Student: The target is a type II toxin-antitoxin system RelE/ParE family toxin from Alphaproteobacteria.

Target sequence: MKLRYTLRAATELEEVLSFIDERSPQGARSVKSRIQAVTALLLRYPQAGHPTSKSGIRRMIVYPYPYLIFYRVTETEIVIHGVRHSARRPSSSKPGK

Starting minibinder: SISKETFIAMVFQILNPQLEAGKTLEEALDYFENHPDEYAGRPVSEERKQLAKKLAREFYAAQ

Backbone model:
Amino acid sequence: MKLRYTLRAATELEEVLSFIDERSPQGARSVKSRIQAVTALLLRYPQAGHPTSKSGIRRMIVYPYPYLIFYRVTETEIVIHGVRHSARRPSSSKPGK
Amino acid sequence: SISKETFIAMVFQILNPQLEAGKTLEEALDYFENHPDEYAGRPVSEERKQLAKKLAREFYAAQ
């Protein structure tokens, strides 16, 4: 199974990482590393993300960071459709920050 | 019965909304333990449950 980003998702990812990098280059590297870990998990367990109201679209939290990955599963690919900031932060997003 | 891979995917599916709602990892895992209907209503071996919890902890413990 292969991993692919849509053009929109690749653009969103770059925008998220650039925003973080301006404040903390290490923070951007950590978020990028977590996104890579999530996408690797999805290649092994494609159904790990929670179903959304849009048919065929699943979402996966980039825990512990407040970001969501939106994706589709085909027979041959995990297709990342979006990378967006969560409207609600996870409780373990480093309490005291 | 469901495959190991399908069961593990279901565990992540169950944890995901709990983490999104602001629960800690351990609170989400406790939710999983107390809601057996969410893993297809069939008996699941303790070994399989502990494997899935171990994988979830390993995955989510990174910073």

All structures and outcomes here are computed predictions, with no experimental confirmation.

Binder N16 touches target M60 and hydrogen-bonds to the target backbone at R59 and I61. Is N16->E a gain, a loss or a wash?

Tutor: A large predicted loss, with no reliable bound arrangement. Glutamate lacks the amide's hydrogen-bond donor, and its charge probably sits poorly against the target backbone.

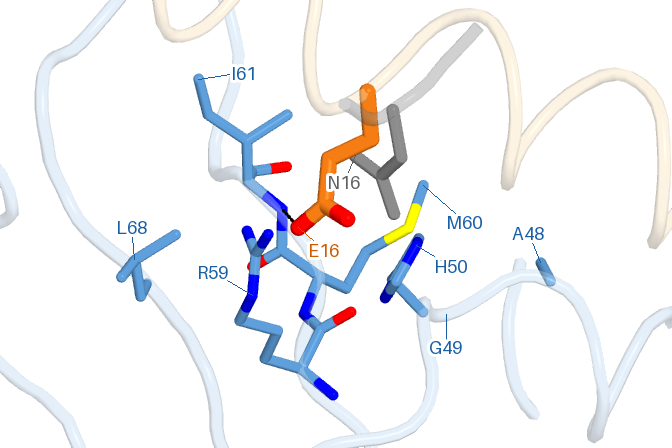
N16->E near target R59, M60 and I61, with the old side chain gray, the new one orange and target residues blue. In every panel, a dashed line is a polar contact in that particular model; the text counts only contacts that most of the models share.

Student: Binder E5 touches target Y45, while Q13 hydrogen-bonds with target Q47 and A48. Which way does binding move with E5->K and Q13->R?

Tutor: Upward, in the prediction, so this design becomes the reference, the best so far and the base for further mutations. K5 still touches Y45. R13 keeps both backbone bonds and reaches target P51, despite the like charge of target R58 nearby. Either mutation could be responsible.

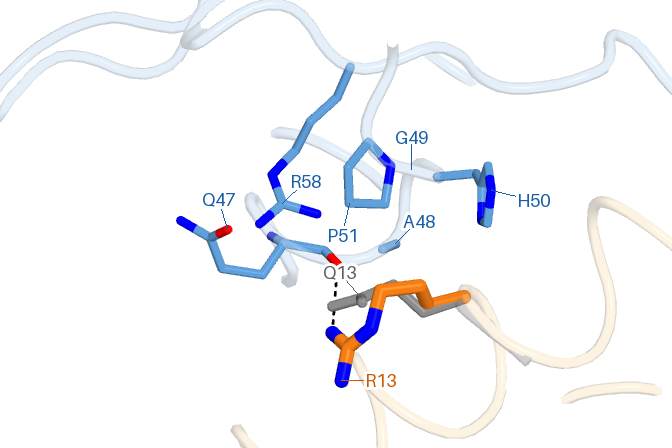
Q13->R beside target Q47, A48, P51 and R58.

Student: Binder F12 rests on target L41 and A48, and N16 now bonds to the A48 backbone. Does F12->K with N16->E retain less affinity than the reference?

Tutor: Yes, far less is predicted, and the binder's placement is uncertain. Lysine plausibly suits that nonpolar patch badly, but N16->E could explain the loss alone.

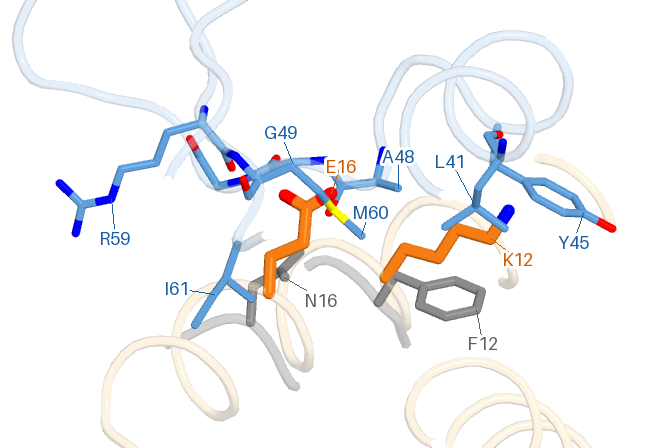
F12->K and N16->E, overlaid on the earlier pose, near target L41, A48 and M60.

Student: Binder R13 contacts target Q47, A48 and P51. How does R13->Y change binding?

Tutor: It erodes predicted binding. Tyrosine lies against target H50 and P51 but gives up the bonds to Q47 and A48, and binder A9 loses Q47 too. Ring packing apparently cannot replace those bonds.

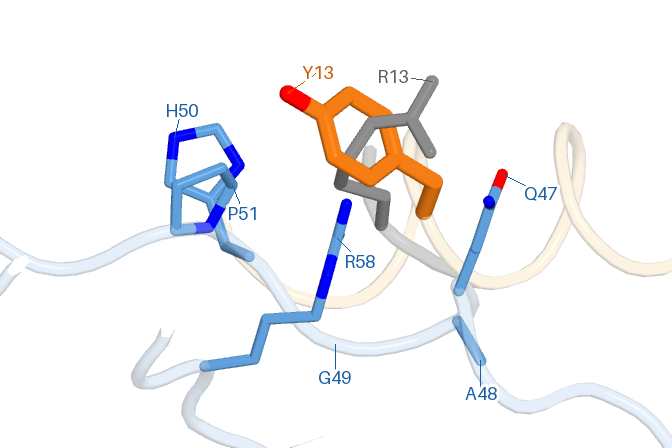
R13->Y beside target Q47, H50 and P51.

Student: Binder L19 touches target I61 and Y63. E20 forms a salt bridge with target R59 and touches I61 and L68. Gain, loss or wash for L19->I with E20->Y?

Tutor: A large computed loss, with no dependable pose. Altered branching may spoil the packing, and tyrosine cannot form the salt bridge, but the effects are inseparable here.

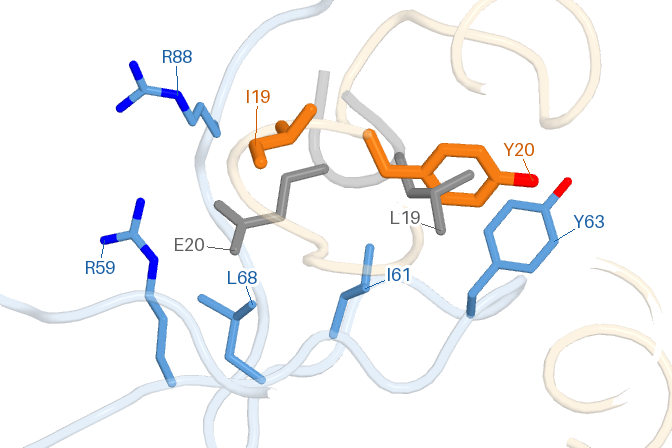
L19->I and E20->Y, overlaid on the earlier pose, near target R59, I61 and Y63.

Student: Binder I8 leans on target Y45. In which direction does I8->Y take binding?

Tutor: Downward, as modelled. Tyrosine still meets Y45, but binder R13 loses target P51, and N16 switches its bond from target A48 to R59. The larger ring may nudge the helix.

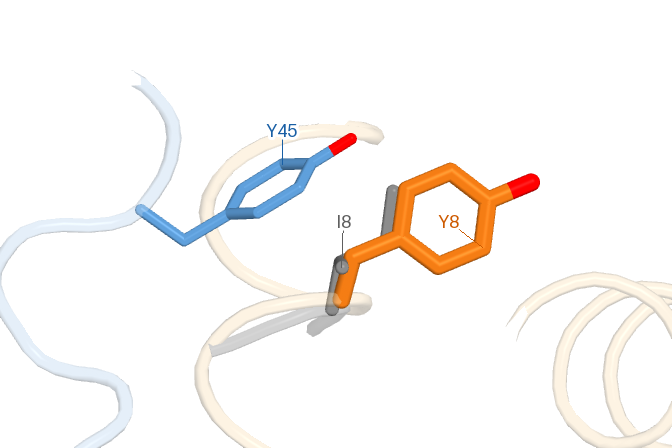
I8->Y beside target Y45.

Student: Binder E20 pairs with target R59. Does the E20->R design hold less affinity?

Tutor: Yes, it is predicted to hold less. Arginine keeps the packing against target I61 and L68 but puts a positive charge beside R59, probably turning attraction into repulsion.

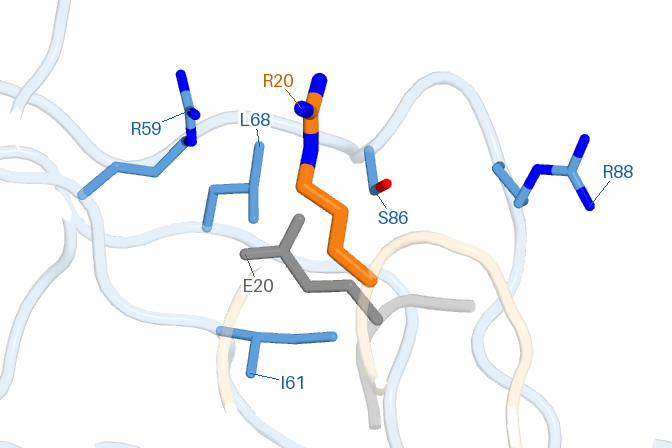
E20->R near target R59, I61 and L68.

Student: Binder K5 touches target Y45, and R13 reaches target Q47, A48 and P51. What do K5->E and R13->N do?

Tutor: They sharply weaken predicted binding. E5 only grazes target R44 and Y45. N13 bonds to the backbone at Q47 and A48, but loses P51 and the backbone-to-backbone bond. Its shorter reach may matter, though neither mutation is isolated.

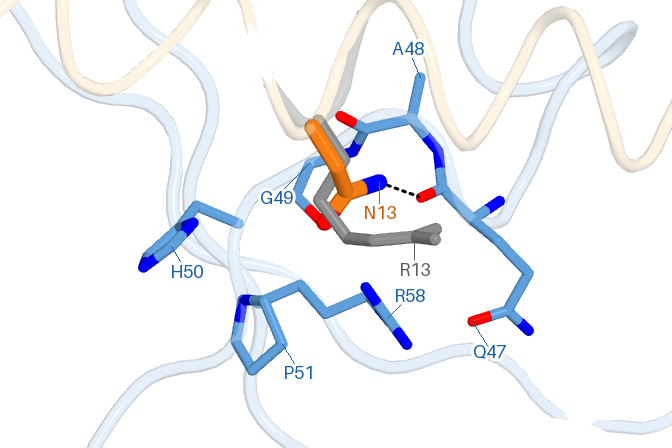
R13->N beside target Q47, A48 and P51.

Student: Binder N16 bonds to target A48 and touches M60. Does N16->H gain, lose or break even?

Tutor: It loses heavily in the prediction. Histidine fits against target M60 and I61 without a backbone hydrogen bond. Its rigid ring probably cannot aim a donor as the amide does.

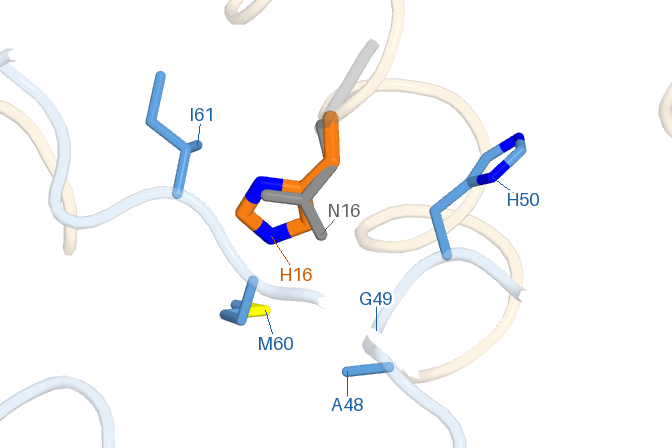
N16->H near target A48, M60 and I61.

Student: Binder P17 touches target H50, while binder F59, on the third helix, covers target R34, A37, V38 and L41. Where does binding go with P17->N and F59->W?

Tutor: Steeply down, as computed, leaving the pose unresolved. Tryptophan may crowd the target helix, or replacing proline may reshape the binder's first helix.

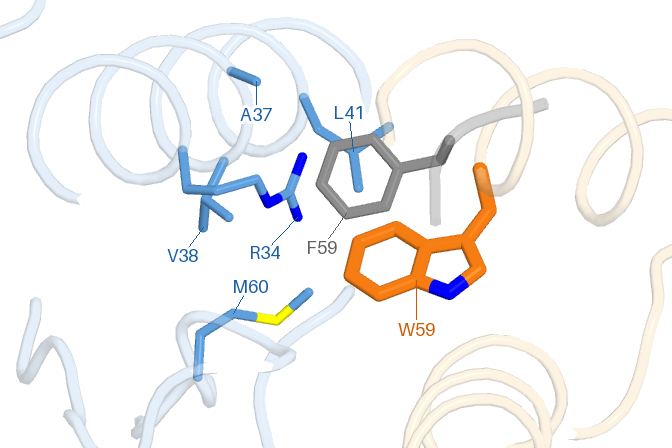
F59->W beside target R34, A37, V38 and L41.

Student: Binder I8 contacts target Y45, and N16 contacts target A48 and M60. Is affinity lower than the reference's with I8->T and N16->E?

Tutor: Yes, it is expected to be far lower, and the binder shifts. T8 scarcely reaches Y45, and binder K5 and F12 lose target Y45 and L41 respectively. E16 forms a salt bridge with target R59, which apparently cannot make up for the lost packing and backbone bond.

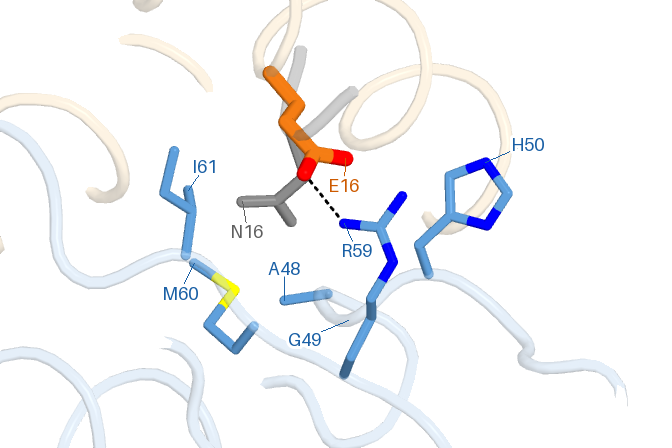
N16->E near target A48, R59 and M60.

Student: Binder L19 sits against target I61 and Y63. How does L19->K change binding?

Tutor: It greatly weakens predicted binding, and no convincing complex emerges. The likely cost is putting a charge against a hydrophobic surface.

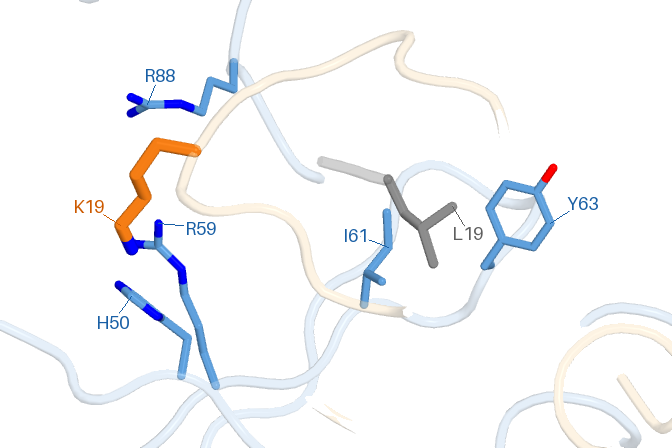
L19->K, overlaid on the earlier pose, near target I61 and Y63.

Student: Binder N16 still contacts target A48 and M60. Gain, loss or wash for N16->Q?

Tutor: A predicted gain, and the new reference. Glutamine packs against target H50 and M60 and bonds to the I61 backbone, while binder K5 gains a bond to the backbone of target R44. The extra methylene seems to give the same neutral amide a more useful reach.

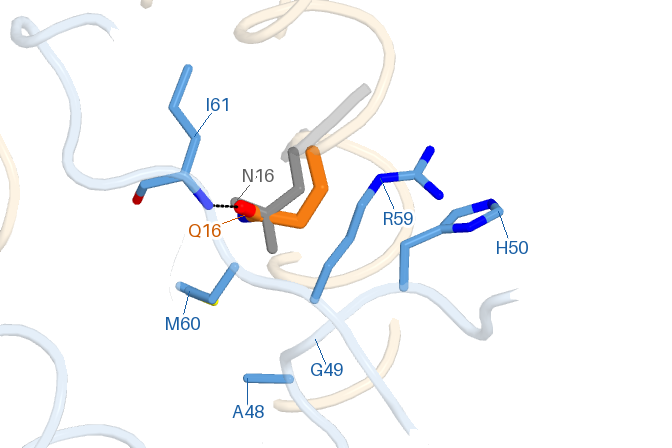
N16->Q beside target H50, M60 and I61.

Student: Binder F12 nestles against target L41 and A48. Which way does F12->Y move binding?

Tutor: Far downward in the prediction, without a trustworthy pose. Only a hydroxyl is added, suggesting that this nonpolar site lacks room or a partner for it.

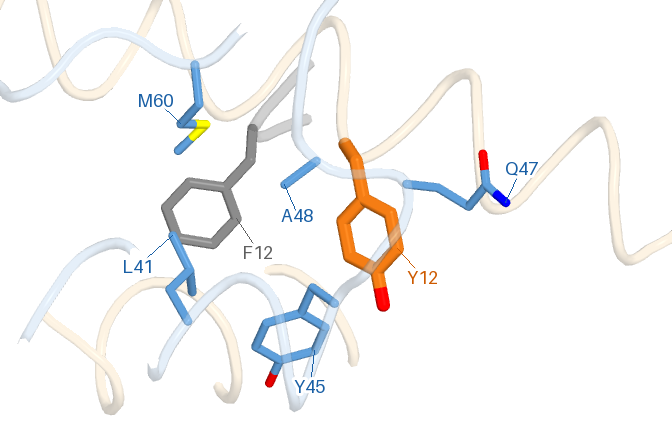
F12->Y near target L41, Y45, A48 and M60.

Student: Binder P36, in the second helix, has no consistent target contact. Does P36->V retain less affinity than the reference?

Tutor: No, it is predicted to hold more, and becomes the reference. Valine makes no steady contact either. Binder F12 gains target M60, and R13 gains target G49 and a bond to Q47, while other contacts lapse, including K5's bond to target R44. The effect is presumably indirect; the contacts do not clearly explain it.

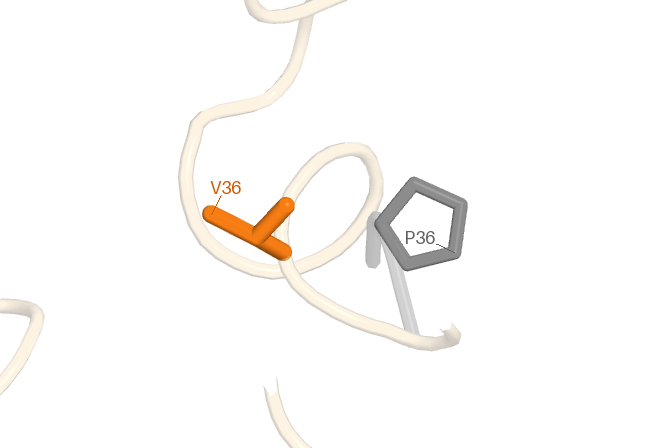
P36->V, with no target residue close enough to draw.

Student: Binder R13 now bonds with target Q47 and A48 and touches G49 and P51. How does R13->H affect binding?

Tutor: It severely erodes modelled binding. Histidine keeps the A48 backbone bond and meets target H50, but loses the other three contacts, and binder Q16 loses H50. As with tyrosine, a ring seems a poor substitute for arginine's long, flexible donor.

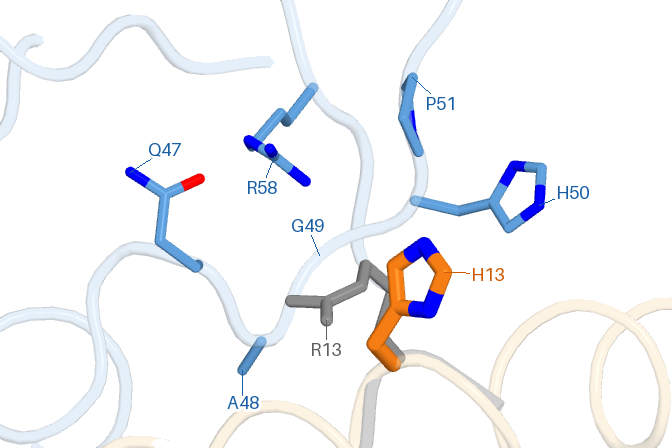
R13->H beside target Q47, G49, H50 and P51.

Student: Binder R13 holds that same target loop, and Q16 contacts target H50, M60 and I61. Gain, loss or wash for R13->N with Q16->Y?

Tutor: A large predicted loss, with no credible placement. Shortening one side chain and replacing the other's amide with a bulky ring may disrupt both sites, but their shares are unknown.

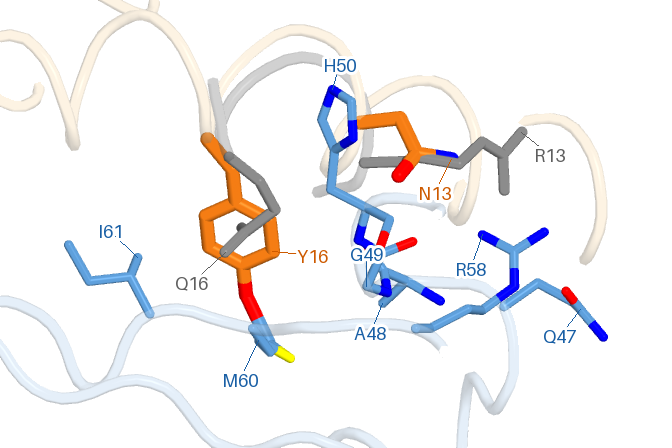
R13->N and Q16->Y near target Q47, H50, M60 and I61.

Student: Which design comes out best overall?

Tutor: The one carrying E5->K, Q13->R, N16->Q and P36->V, predicted to bind far better than the start.

Its sequence: SISKKTFIAMVFRILQPQLEAGKTLEEALDYFENHVDEYAGRPVSEERKQLAKKLAREFYAAQ

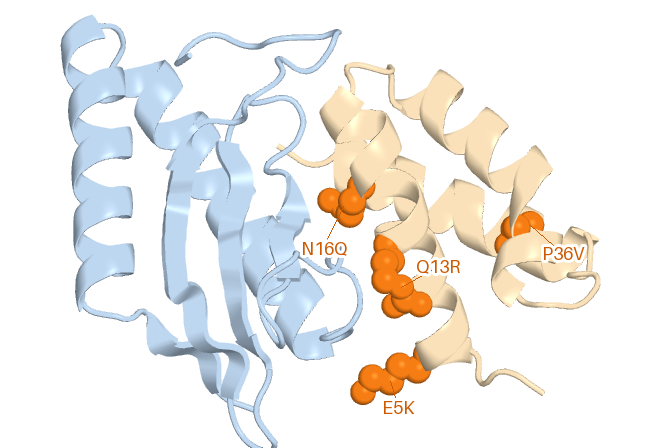
The final complex, with the target pale blue, the binder pale orange and side chains that differ from the start as orange spheres.

Student: What does this target want from a binder?

Tutor: The predictions favor a first helix that combines backbone hydrogen bonds with hydrophobic packing. They prefer arginine at binder position 13, along the target loop from Q47 to P51, and a neutral amide at 16, ideally glutamine, reaching target I61. Around these, they favor I8 on target Y45, F12 on target L41, A48 and M60, L19 on target I61 and Y63, and acidic E20 beside target R59.

Valine at binder position 36 appears to help from outside the interface. Binder K5 and F59 contact the target, but their individual contributions are unresolved.

The predictions disfavor rings at 13 or 16, glutamate at 16, tyrosine at 8 or 12, and positive charge at 19 or 20.